Redesigning a minibinder against an SCP domain

The surface this binder covers is broad and varied, with an exposed beta-strand edge, several aromatic side chains, and loops rich in arginine. It belongs to an SCP domain-containing protein from Sphingomonadaceae. The 87-residue minibinder rests its helices on this surface, pairs a short strand with the exposed edge, and runs its tail along the neighbouring loops.

Target sequence: MPATARTFSAAPSPARFLAAHNAVRAQAGVRPLAWDPALAHSASLWARQLAYTNRFEHSHRRARRGVGENLWMGSRGVYPPEQMVGQWASERRWFRPGVFPAVGKRGWAAVSHYTQMVWPTTTRIGCALISNARSDFLVCHYSPAGNIDGRWVG

Starting binder: MKIKKFDLAEMSDEEVDEFIEEFKKSLTPEELEAFREKMKREHGDDLDEDKLLFALLHDEFFKDIFLKKSPKVEYAFARPSGRRKEE

All structures and changes in binding described here are computed, with none measured at the bench. Substitutions always refer to the binder, and each mutant is built on the running best and compared with it.

1. What do F54M, R79N and P80G do together? In helix 3, Phe54 lies against target Trp94, Arg106 and Ala110. In the tail, Arg79 contacts target Phe56, His58, Leu71 and His113, while Pro80 rests on target Ala109. Prediction: the modelled interface improves greatly, making this the running best. Met54 keeps the same partners. Asn79 trades packing against target His58 for a backbone hydrogen bond with Leu71, and Gly80 leaves target Ala109. A slimmer, more flexible tail may settle better, though the credit cannot be divided among the three.

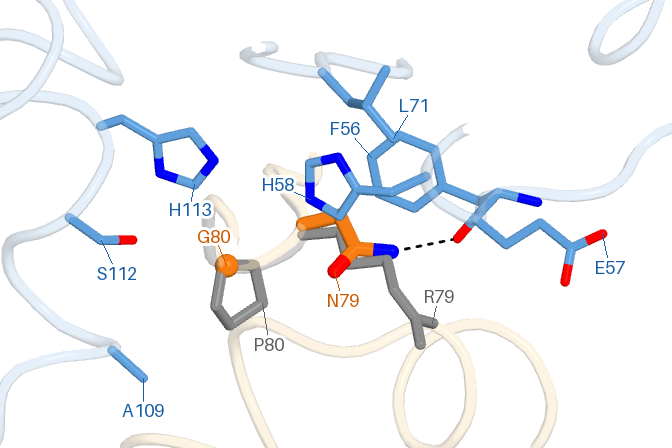
R79N and P80G near target Phe56, His58 and Leu71, with old side chains gray, new ones orange and target residues blue. The close-ups each come from a single predicted structure, whose polar contacts are dashed; only those that persist from model to model count as bonds in the text.

2. How do M39V, L67A and A78D fare? Met39 in helix 2 leans on target Trp108, and Leu67 in helix 4 grazes target Arg134. The strand's Ala78 brushes target Phe56, Leu71, Gln87, Trp88 and His113. Prediction: this mutant is expected to reduce affinity sharply. Val39 loses hold of the tryptophan, while Asp78 presses against target Trp88 and His113, close to Glu91. Enclosing a carboxylate beside another negative charge is a likely cost.

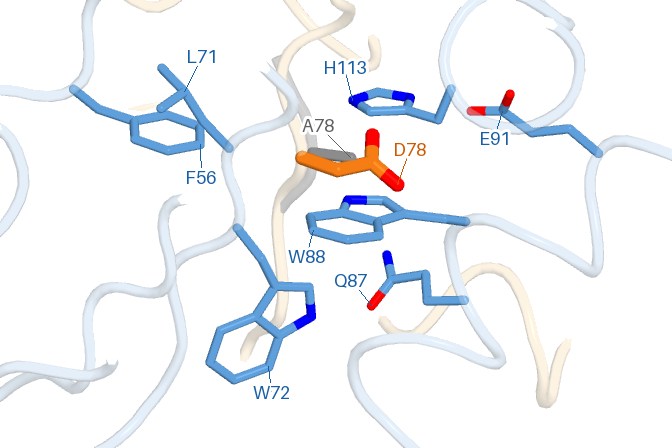
A78D among target Trp88, Glu91 and His113.

3. What about M54Q, E60W and E86F? Met54 touches target Trp94, Arg106 and Ala110. Glu60 in helix 4 forms a salt bridge with target Arg55 and hydrogen-bonds to the Phe56 backbone, and the tail's Glu86 pairs with target Arg151. Prediction: the modelled interface deteriorates severely. Gln54 keeps only target Arg106, Trp60 only target Phe56, and Phe86 finds no lasting partner. Losing two salt bridges along with nonpolar packing probably adds up.

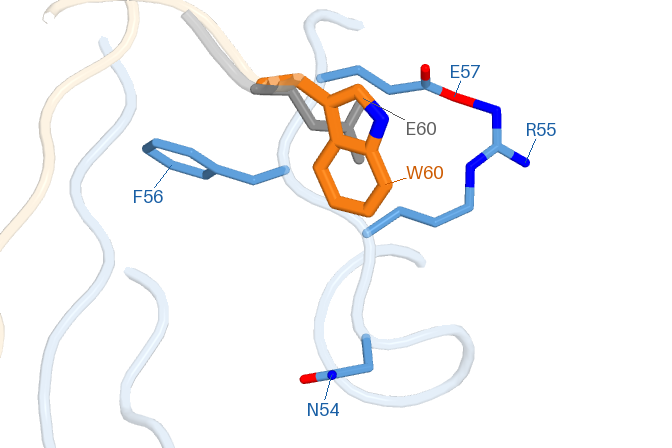
E60W beside target Arg55, Phe56 and Glu57.

4. How does the strand respond to Y75F, A76P and A78M? Tyr75 hydrogen-bonds to target Ser75, Arg134 and Ser135, Ala76 sits against target Trp72 and Tyr79, and Ala78 makes only glancing contacts. Prediction: reduced affinity is expected. Pro76 and Met78 both pack against target Gln87, but Phe75 merely skims target Met73. Phenylalanine lacks the hydroxyl and proline constrains the backbone, so either could disturb the hydrogen bonding.

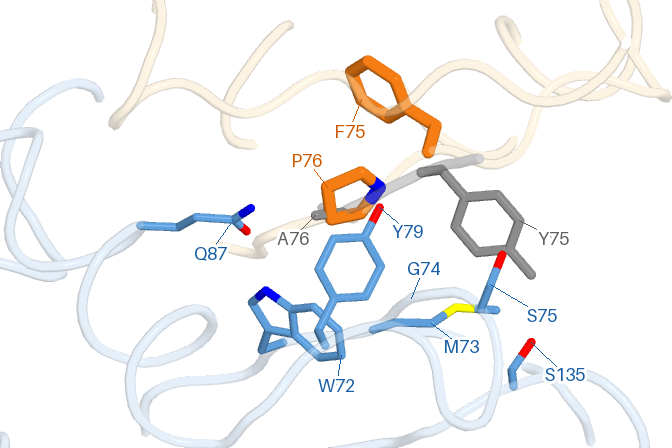
A76P and Y75F near target Trp72, Ser75 and Tyr79.

5. What happens with K51E and A76P? Lys51 in helix 3 rests on target Arg106 and Gly107, and Ala76, besides its packing, makes a backbone hydrogen bond to target Gln87. Prediction: the modelled interface deteriorates. Glu51 keeps its neighbours without forming a salt bridge, Pro76 loses that hydrogen bond, and the binder's Tyr75 sheds some contacts. Proline may distort the strand, although it is not tested alone.

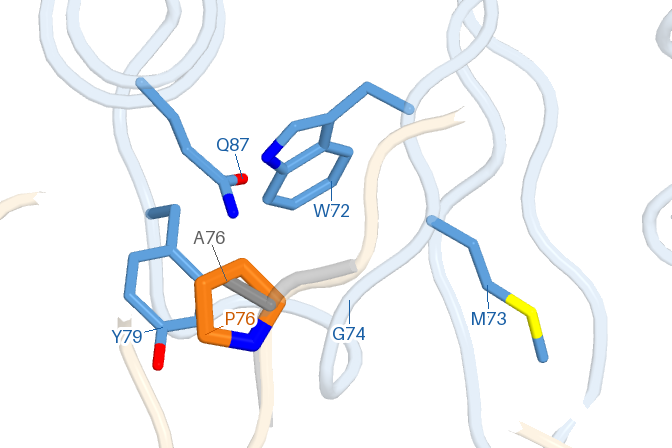
A76P next to target Trp72, Tyr79 and Gln87.

6. Where do H43Y, F77I and N79Y lead? His43 in helix 2 touches target Trp108, the strand's Phe77 meets target Phe56 and Met73, and Asn79 lies against target Phe56 and Leu71. Prediction: affinity is expected to stay about level, and the running best stands. Ile77 preserves the strand pairing, and Tyr43 also reaches target Ala109. Tyr79 spreads onto target Glu57 and His58 but loses a hydrogen bond to the Phe56 backbone, so gains and losses may cancel.

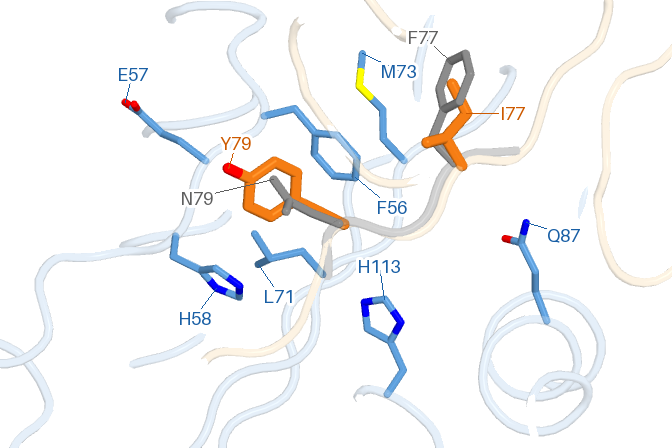
N79Y and F77I around target Phe56, Leu71 and Met73.

7. What comes of M39F and A78G? Met39 contacts target Trp108, while Ala78 lightly touches a cluster including target Trp88 and His113. Prediction: the pair is expected to enhance affinity and joins the running best. Phe39 covers both target Trp108 and Ala109, and Gly78 still makes little contact. The ring may suit this nonpolar patch, or glycine may ease the strand's fit; this mutant cannot separate the two.

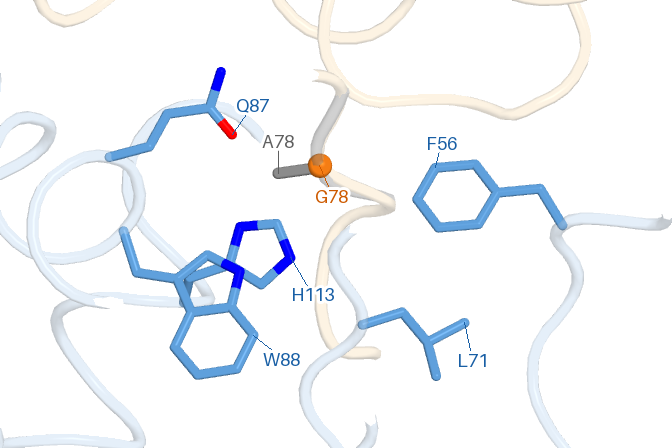
A78G facing target Leu71, Gln87 and His113.

8. Does S70F change anything? Ser70 lies in the loop before the binder's strand and has no stable contact with the target. Prediction: the modelled interface improves, and the substitution is carried forward. Phe70 has no stable target partner either, so the contacts do not explain the gain.

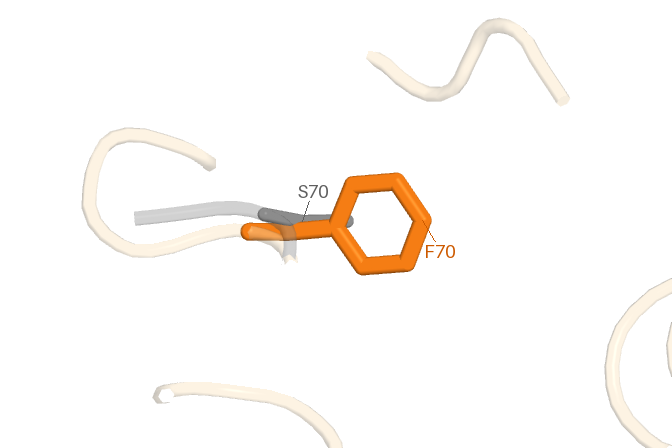
S70F, with no target residue near enough to be drawn.

9. What does the charge reversal E60R do? Glu60 now lies against target Phe56 and Glu57. Prediction: it is expected to reduce affinity. Arg60 does form a salt bridge with target Glu57, but the binder's Phe39 and Asp45 both lose contact with target Trp108. An attractive local pairing seems to come at the price of a poorer fit elsewhere.

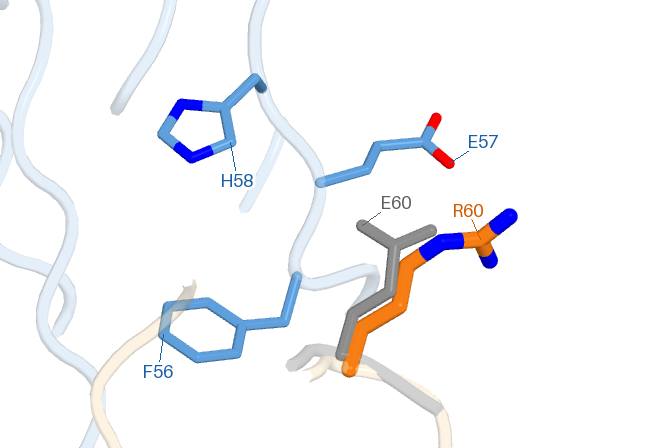
E60R alongside target Phe56, Glu57 and His58.

10. And F39Y, E60P and K85A? Phe39 covers target Trp108 and Ala109, Glu60 meets target Phe56 and Glu57, and the tail's Lys85 grazes target Ile148 and Asp149. Prediction: the modelled interface deteriorates. Tyr39 exchanges its packing for a hydrogen bond to target Trp108, Pro60 retains only target Phe56, and Ala85 remains peripheral. The lost packing and a proline within a helix are both plausible causes.

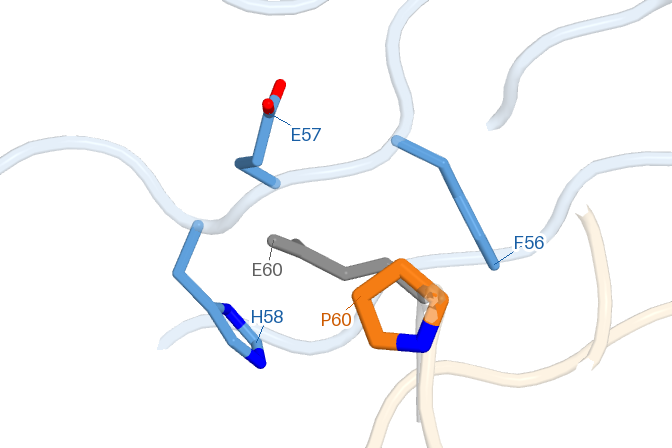
E60P near target Phe56 and Glu57.

11. How does Y75T fare alone? Tyr75 lies over target Gly74 and Ser75 and hydrogen-bonds to the Arg134 backbone and Ser135. Prediction: affinity is expected to fall. Thr75 maintains the backbone bonds to target Ser75 but loses the side-chain contacts. Threonine generally suits strands, yet here it appears too short to replace tyrosine.

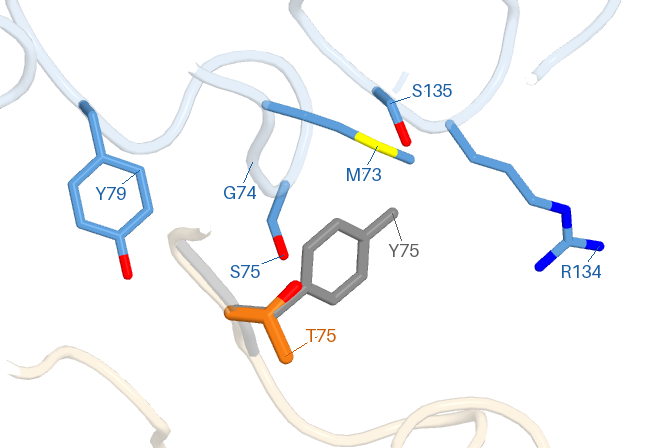
Y75T with target Ser75, Arg134 and Ser135.

12. What follows from A76M and N79V? Ala76 sits against target Trp72 and Tyr79, and Asn79 hydrogen-bonds to target Phe56, His58 and His113. Prediction: a large deterioration in the modelled interface. Met76 adds packing with target Gln87, while Val79 keeps only the hydrogen bond to target His113. Since a mutant carrying N79Y tolerates similar bonding, valine's branched shape or crowding by methionine is the likelier explanation.

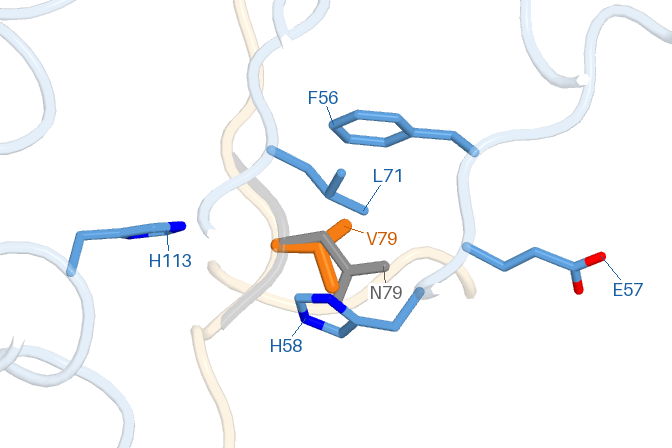
N79V amid target Phe56, His58 and Leu71.

13. What is the effect of G80V? Gly80 contacts target His58 through a backbone hydrogen bond. Prediction: the modelled interface is about as good as before, and the running best keeps glycine. Val80 retains the bond and also touches target Trp108 and Ala109. There appears to be room here, but little reward for filling it.

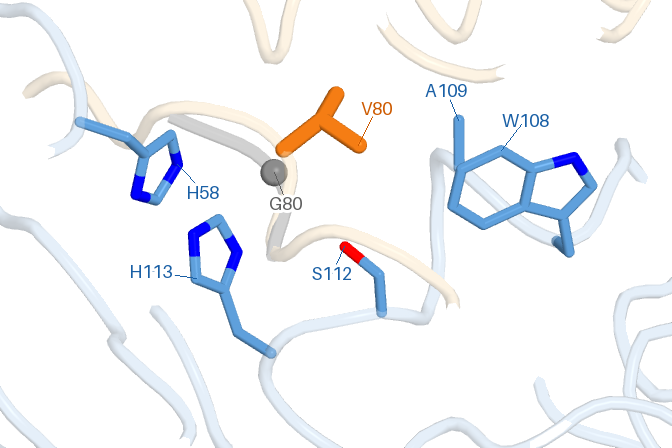
G80V near target His58, Trp108 and Ala109.

14. What if F6W and L67I accompany Y75T? Phe6, in the binder's first loop, brushes target Tyr79, Leu67 has no settled target partner, and Tyr75 reaches target Arg134 and Ser135. Prediction: the combination is expected to reduce affinity. Trp6 and Ile67 add no contacts, and Thr75 again holds on only through its backbone. The missing tyrosine is probably responsible, given the result for Y75T alone.

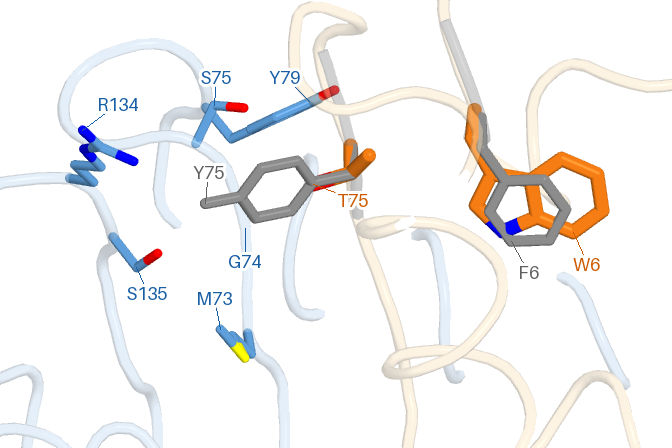
Y75T and F6W beside target Ser75, Tyr79 and Arg134.

15. How do D45F, F77I and R84A play out? Asp45, in a loop, hydrogen-bonds to target Trp108, and Phe77 leans on target Phe56. The tail's Arg84 lies along target Arg61, Ala145 and Ile148 and bonds to the Val67 backbone. Prediction: the modelled interface deteriorates. Phe45 disengages, Ile77 keeps its contacts, and Ala84 retains only its backbone pairing and packing with target Ile148. Any relief from repulsion by target Arg61 and Arg64 apparently fails to cover the losses.

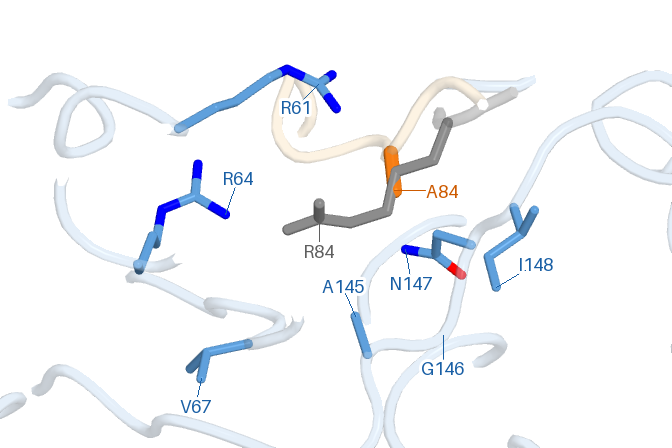
R84A among target Arg61, Arg64, Val67 and Ile148.

16. What do A9L, E60Y and E74K bring? Ala9, in the first loop, touches target Gln87, and Glu60 meets target Phe56 and Glu57. Just before the strand, Glu74 rests on target Val78 and hydrogen-bonds to Tyr79. Prediction: lower affinity is expected. Leu9 extends to target Gln83 and Gly86, Tyr60 keeps the same neighbours, and Lys74 loses the hydrogen bond. That loss, or removing two acids near an arginine-rich surface, may outweigh the added packing.

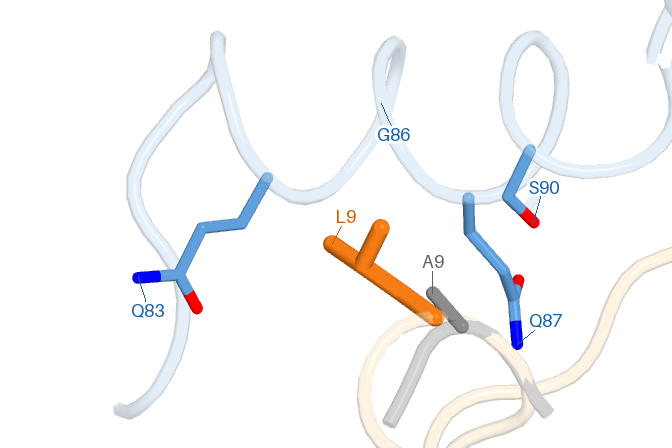
A9L against target Gln83, Gly86 and Gln87.

The best design overall is mutant 8, which carries M39F, F54M, S70F, A78G, R79N and P80G and is expected to enhance affinity greatly over the start.

Final binder: MKIKKFDLAEMSDEEVDEFIEEFKKSLTPEELEAFREKFKREHGDDLDEDKLLMALLHDEFFKDIFLKKFPKVEYAFGNGSGRRKEE

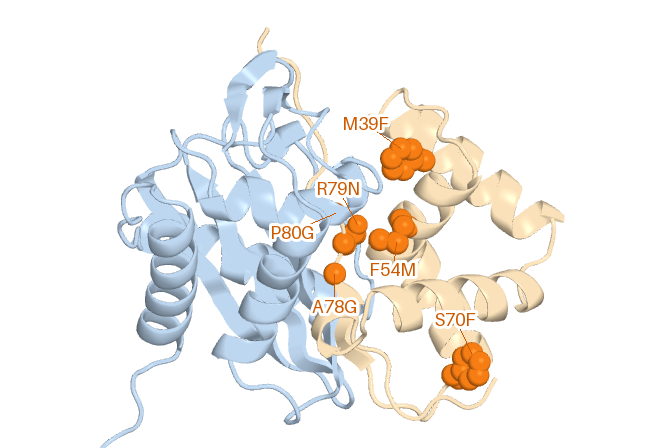
The final complex, with the target pale blue, the binder pale orange and side chains that differ from the start as orange spheres.

What does this target want from a binder? The predictions favor a strand and tail, binder positions 75 to 84, secured by backbone hydrogen bonds. The clearest side-chain preference is tyrosine over threonine at 75, where the ring packs and the hydroxyl can reach a target loop. Evidence from combined substitutions points to small residues at 76 and 78, asparagine or tyrosine at 79, and arginine at 84. Position 80 accepts glycine or valine.

On the helices, the predictions favor phenylalanine at 39 against target Trp108, methionine at 54 against target Trp94, and glutamate at 60. The loop's Phe70 also helps, for reasons unknown. They disfavor proline or bulk at 76, an acidic or large side chain at 78, and new contacts gained at the expense of established ones.